# Side-chain changes at the interface of a minibinder and a bacterial VOC protein

The target is a bacterial protein of the vicinal oxygen chelate (VOC) family. Its binding site consists mainly of β-strands and adjoining loops, and is addressed here by a three-helix minibinder of 68 residues. All structures and outcomes below are computed predictions, untested by experiment.

Target sequence: MGDAIGTVGAVVINVADYEAEKAFWGAFLGTGILREFPGICWFEPQHEGGVCVALQQSDAPGDTGGRVHLDTGVADIAEARARIEELGGSHVEDHEIMGFRWAIMADPEGNRFCIASGEG

Starting binder: MSEEEKRENRKMRFFLLHILGFIATTGPKSPSEIKRMIAQLEAIEEVVKSPKLKKRVRSIIEYLKAQL

The predicted pose of the binder on its target:
Amino acid sequence: MGDAIGTVGAVVINVADYEAEKAFWGAFLGTGILREFPGICWFEPQHEGGVCVALQQSDAPGDTGGRVHLDTGVADIAEARARIEELGGSHVEDHEIMGFRWAIMADPEGNRFCIASGEG
Amino acid sequence: MSEEEKRENRKMRFFLLHILGFIATTGPKSPSEIKRMIAQLEAIEEVVKSPKLKKRVRSIIEYLKAQL
Repeated sequence: MGDAIGTVGAVVINVADYEAEKAFWGAFLGTGILREFPGICWFEPQHEGGVCVALQQSDAPGDTGGRVHLDTGVADIAEARARIEELGGSHVEDHEIMGFRWAIMADPEGNRFCIASGEG
Repeated sequence: MSEEEKRENRKMRFFLLHILGFIATTGPKSPSEIKRMIAQLEAIEEVVKSPKLKKRVRSIIEYLKAQL
């Protein structure tokens, strides 16, 4: 039960027309905005413990990184990477900026997703 | 640190990691996208309460400015 590799924190939708998409998803989800900054927002989860839907403005949604992706949390990036690769996934690249570390992984079909450690 | 401060720090880290995920996509970002990300981070910097986290956000901003 508690042996998951990771936990989904957000479903990120990359959008070109940010205001129109914010209006659409706000109406569809029926929730308020948890937080908003220029060109990005997170909607309140629809229920306690739920994942956040997030919108991020992009000049070319659907290019590198895909139109929709999952941001996930893992306990340890190296350990998670090894387990993902055992399952047929693959590593795309690592990133580290000022102590924030994350990796881009792909599932066996090549769908990219992010893994990050909460230990920062 | 109070429970409220701990919760706020976790929220800010959550938001930062999602913004940084856009940086992590493979491929170039347009100058307008980089400028938008800088604006997002500057807005976060203004509301972050932790001095340590605020400094980290500023460092990321400077990193992105160097990409322009």

Each trial alters the parent, meaning the best design so far, and is compared with it.

## The polar edge and the aromatic patches

Trial 1 makes E33→Q in binder helix 2, where the glutamate hydrogen-bonds to target S58 and the backbone of D59, close to that residue's negative charge. For binding to the target, the change is predicted to be harmful. The variant has no reliable pose. Removing a like charge might have been expected to help, and the contacts do not explain why it fails to.

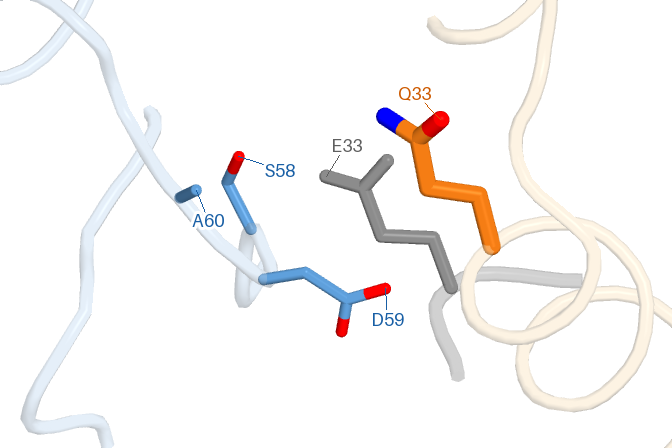
E33→Q beside target S58, D59 and A60, with the old side chain gray, the new one orange and target residues blue. Dashes in these pictures mark polar contacts in a single prediction; a bond that most other predictions lack is treated as absent in the text.

Trial 2 makes F15→P/V47→A. Binder F15, in helix 1, lies against target L34, R35, F37 and W42, while V47, in helix 2, grazes R35. Predicted affinity falls relative to the parent. No dependable pose emerges; proline plausibly disrupts the helix as well as removing an aromatic ring, although the changes are not separated.

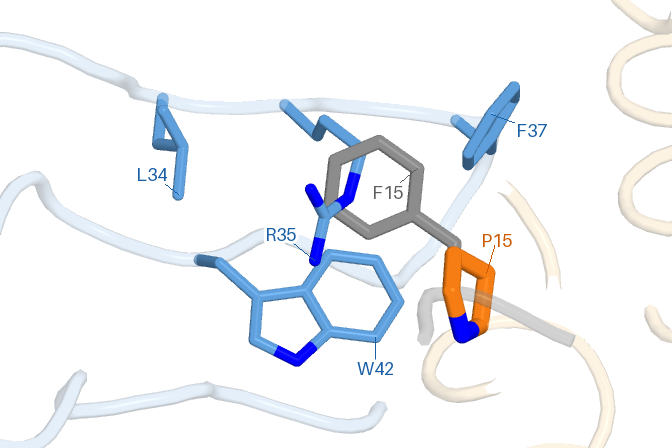
F15→P with target L34, R35, F37 and W42.

Trial 3 makes E8→D/E33→H, altering helix 1's salt bridge to target R35 and the glutamate beside target S58 and D59. The variant is expected to be a looser binder than the parent. Its placement is uncertain. Aspartate may be too short for the bridge, and histidine, like glutamine, removes the acid at binder position 33.

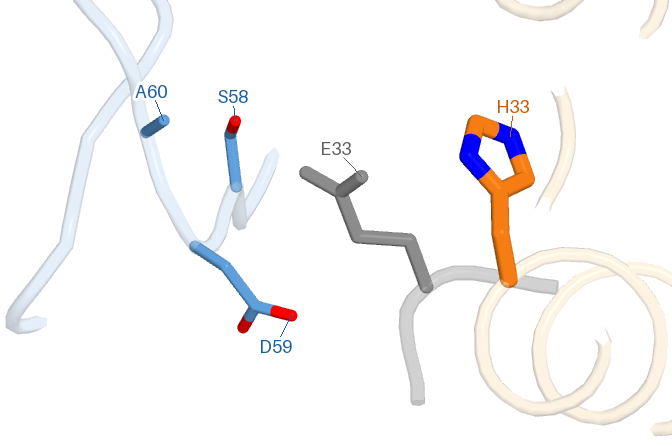
E33→H with target S58, D59 and A60.

Trial 4 makes L20→R/F22→L in helix 1. Binder L20 rests on target F100 and W102, and F22 on Q56 and S58. The pair is predicted to harm binding. The complex is poorly defined, possibly because a charge now faces an aromatic patch, though the smaller residue at 22 could contribute.

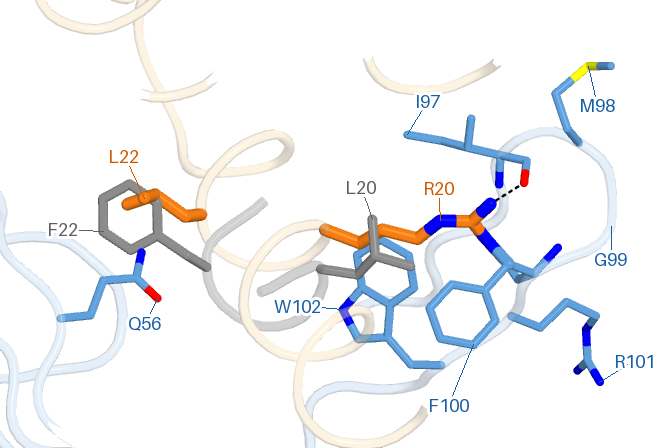
L20→R/F22→L with target Q56, I97, M98, F100 and W102.

## The target loop around M98

Trial 5 makes R36→N/R56→F. Binder R36, in helix 2, hydrogen-bonds to target Q57 and forms a salt bridge with D59; R56, in helix 3, hydrogen-bonds to the M98 backbone and leans on F100. Computed affinity drops below the parent's. No pose is trustworthy, and the loss of either arginine's polar interactions could be responsible.

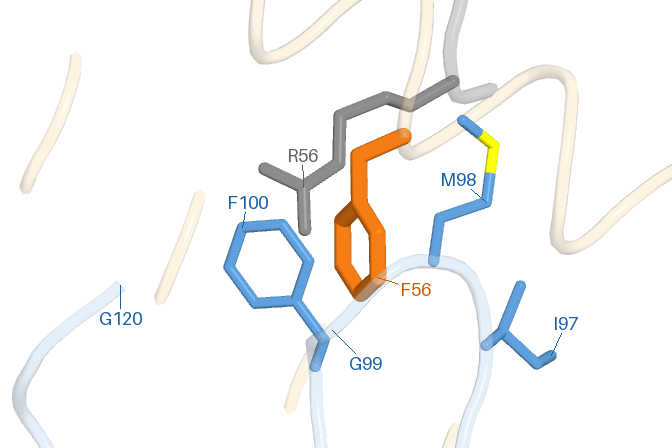
R56→F with target I97, M98, G99 and F100.

Trial 6 makes R56→L alone, replacing the same partner of target M98 and F100. This variant is predicted to bind more loosely than the parent. It too lacks a reliable pose. Neither leucine nor phenylalanine offers a side-chain hydrogen bond or charge, suggesting that hydrophobic bulk is insufficient here.

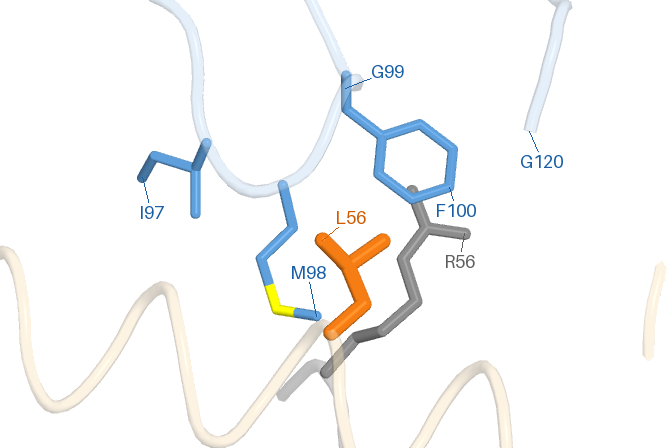
R56→L with target I97, M98, G99 and F100.

Trial 7 makes I23→L/R56→L, adding a change to the helix 1 isoleucine that touches target I97. The predicted effect on binding is unfavorable. The binder again cannot be placed with confidence. Since R56→L is predicted to be detrimental alone, little can be inferred about position 23.

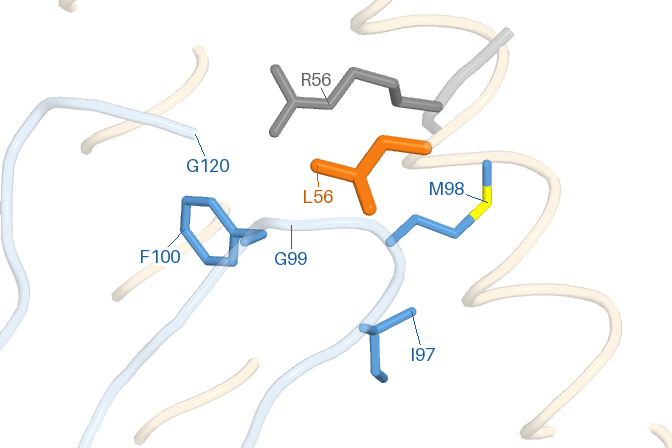
R56→L, from the paired variant, with target I97, M98, G99 and F100.

## The F37 patch and the central strands

Trial 8 makes A43→G/V47→I in helix 2. Binder A43 contacts target F37, and V47 only brushes R35. Predicted affinity rises, and the variant becomes the parent. I47 settles against target R35 and F37, while G43 largely withdraws from F37. Binder F15 loses target F37, and L17 loses A116. The longer isoleucine may fill this edge better, but neither change is tested alone.

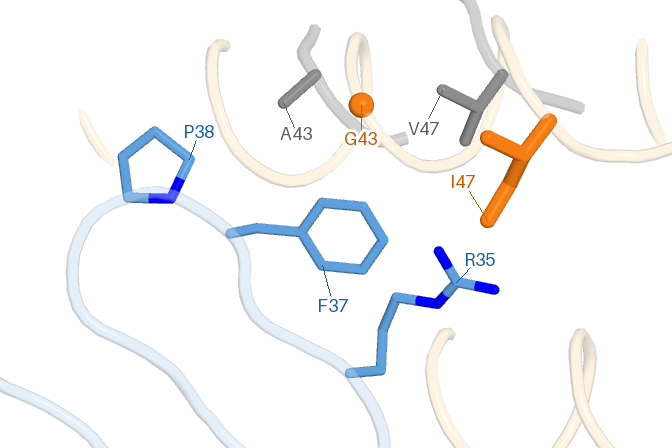
A43→G/V47→I with target R35, F37 and P38.

Trial 9 makes H18→T/T26→N. Binder H18, in helix 1, touches target A10 and W42 and hydrogen-bonds to D71; T26, in the following loop, skims D63. The variant is expected to bind far more tightly, and both changes are carried forward. T18 contacts target V12 and hydrogen-bonds to W42, D71 and, through backbone, Q56. N26 hydrogen-bonds to target N14 and the D63 backbone, and binder L17 gains D71, W102 and A116 while losing F100. A smaller polar residue may seat the helix better, although the new loop bonds could matter as much.

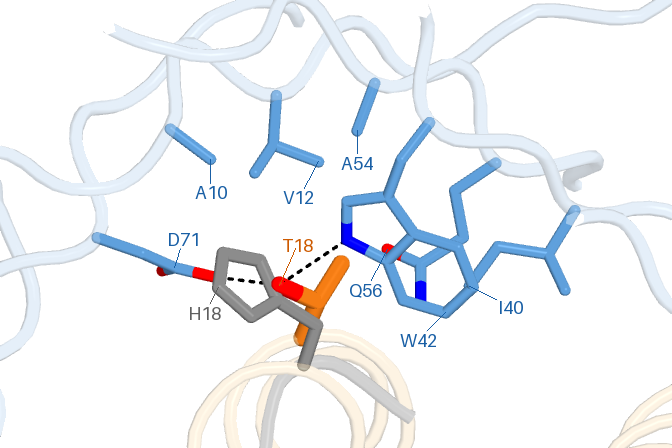
H18→T with target A10, V12, W42, Q56 and D71.

Trial 10 makes F15→I/S32→T. Binder F15 now meets target L34, R35 and W42, and S32, in helix 2, hydrogen-bonds to D59. The pair is predicted to be very harmful to binding. The pose shifts: I15 retains target L34 and W42 but loses R35, T32 has no stable partner, and binder T18 loses V12. Either β-branched replacement may fit poorly where its predecessor sat.

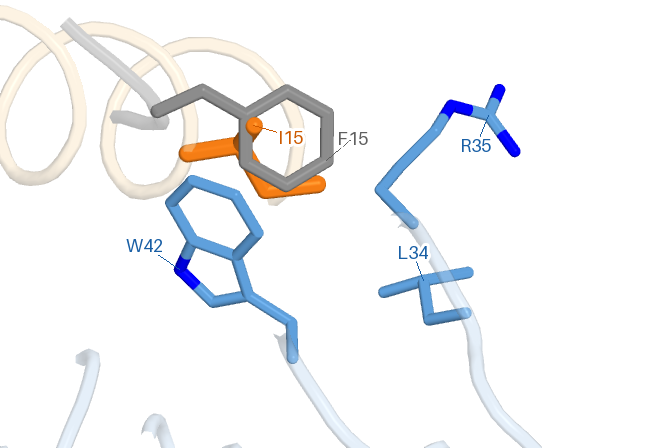
F15→I with target L34, R35 and W42.

Trial 11 makes G21→Q/A24→R in helix 1. Binder G21 lies just within reach of target W102, and A24 touches H95 and I104. Modelled affinity declines from the parent's. Q21 hydrogen-bonds to target D71, and R24 reaches I97, W102 and the E96 backbone. However, the pose moves, separating binder F14, F15 and L16 from target A10, L34 and F100, respectively. The added bulk seems to displace the helix.

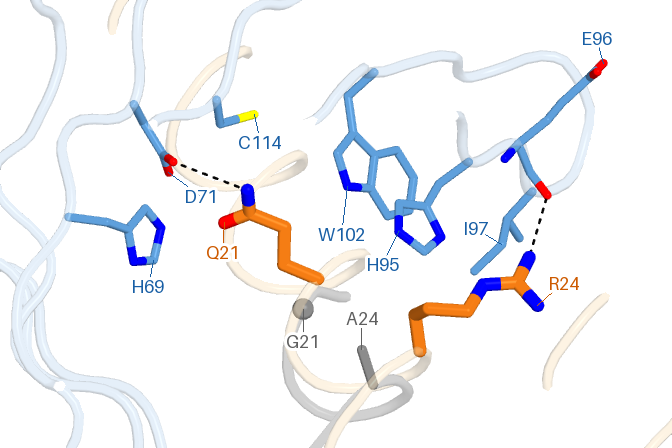
G21→Q/A24→R with target D71, H95, E96, I97 and W102, the old binder overlaid on the new pose.

Trial 12 makes I44→L, at a helix 2 position that rests on target F37. The variant is predicted to be tighter than the parent, and replaces it. L44 keeps that contact. Binder I19 gains target F37, L17 regains F100, and R13 hydrogen-bonds to the E119 backbone, although T18 loses its bond to W42. Leucine's different branching, which also suits helices, may let neighboring residues settle better.

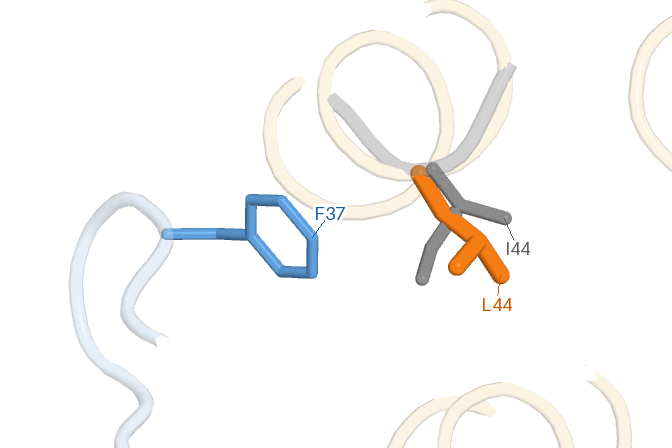
I44→L with target F37.

Trial 13 makes L44→W/I47→R, where the binder currently touches target F37 and R35, respectively. The predicted harm to binding is large. W44 still meets F37, but R47 finds no lasting contact, and the pose shifts, drawing binder T18 away from target V12 and Q56. Crowding by tryptophan or repulsion from target R35 could account for this.

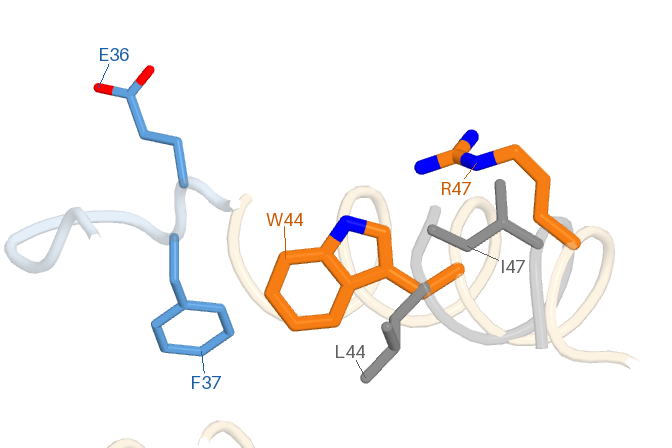
L44→W/I47→R with target E36 and F37, the old binder overlaid on the new pose.

## The two flanks of the site

Trial 14 makes F22→W/I60→V. Binder F22 lies along target Q56 and S58, and I60, in helix 3, against I97 and M98. Affinity is computed to fall below the parent's. W22 keeps only target S58, V60 retains its partners, and binder I19 loses F37. The larger ring may fit awkwardly, or valine may fill its space less completely.

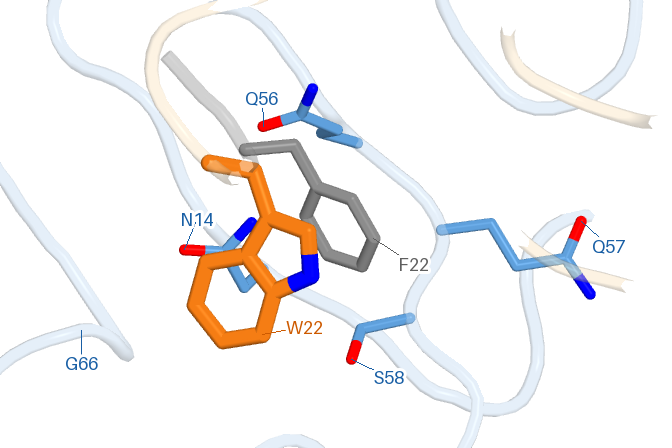
F22→W with target N14, Q56, Q57 and S58.

Trial 15 makes L17→W/Q40→M. Binder L17, in helix 1, sits among target D71, F100, W102 and A116; Q40, in helix 2, touches F37 and I40 and hydrogen-bonds to the P38 backbone. The variant is expected to be much looser than the parent. W17 retains only target W102 and A116, while M40 lies against G39 and I40 without the hydrogen bond. Binder R13 also loses target F100 and S117. An oversized ring and a missing polar group are both plausible causes.

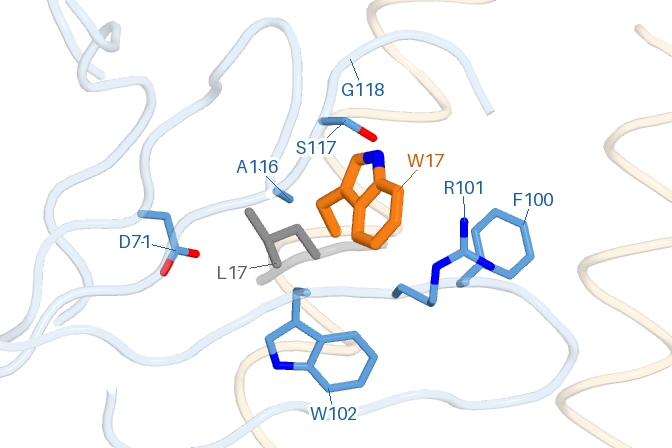
L17→W with target D71, F100, W102 and A116.

Trial 16 makes F22→L/E33→D, altering the binder's contacts with target Q56 and S58 and with D59, respectively. The pair is predicted to be roughly inconsequential for binding, and the parent is retained. L22 only grazes target Q56 through S58, whereas D33 keeps the D59 backbone bond and adds contact with S58. Preserving the acid may be what matters at 33. Unless the two effects cancel, this also points to L20→R as the likelier problem in trial 4, albeit on a different parent.

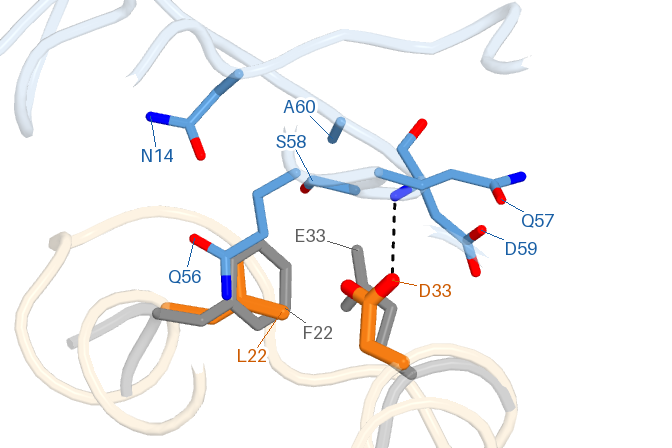
F22→L/E33→D with target Q56, Q57, S58 and D59.

## What the target asks of a binder

The best design carries H18→T/T26→N/A43→G/I44→L/V47→I. It has a confidently modelled interface and is predicted to bind far better than the starting design.

Final binder: MSEEEKRENRKMRFFLLTILGFIATNGPKSPSEIKRMIAQLEGLEEIVKSPKLKKRVRSIIEYLKAQL

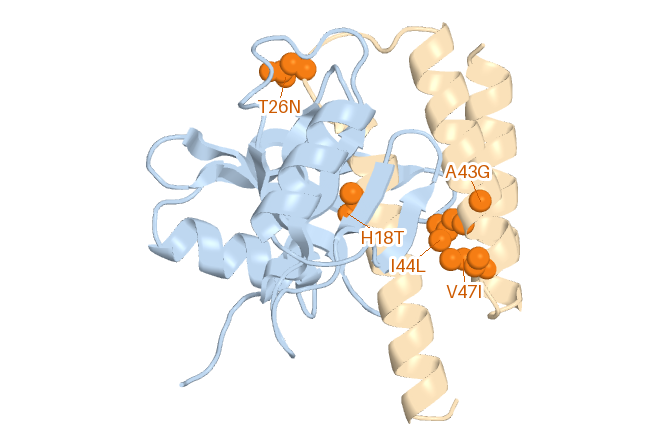
The final complex, with the target pale blue, the binder pale orange and side chains that differ from the start as orange spheres.

The predictions favor a closely fitted helix 1. Binder F15 covers target L34, R35 and W42, leucines at 17 and 20 meet F100 and W102, and positions 21 and 24 stay small. Threonine at 18, bonded to target D71, is favored together with asparagine at 26, though the latter's hydrogen bonds do not persist in the final model.

In helix 2, the predictions favor medium aliphatic residues at 44 and 47, facing target F37 and R35, alongside glycine at 43. Polar residues suit the nearby edge: binder Q40 at the target P38 backbone, and S32, R36 and an acid at 33 around target D59. Helix 3 covers target I97 and M98 with I60 and Y63, and arginine is preferred at 56, beside target F100.

The changes to avoid, mostly inferred from pairs, are proline in helix 1, tryptophan at binder 17, 22 or 44, and arginine at 20, 24 or 47. Single changes argue more directly against glutamine at 33 and leucine at 56. Added bulk and new hydrogen bonds appear to be of little value when they push helix 1 out of place.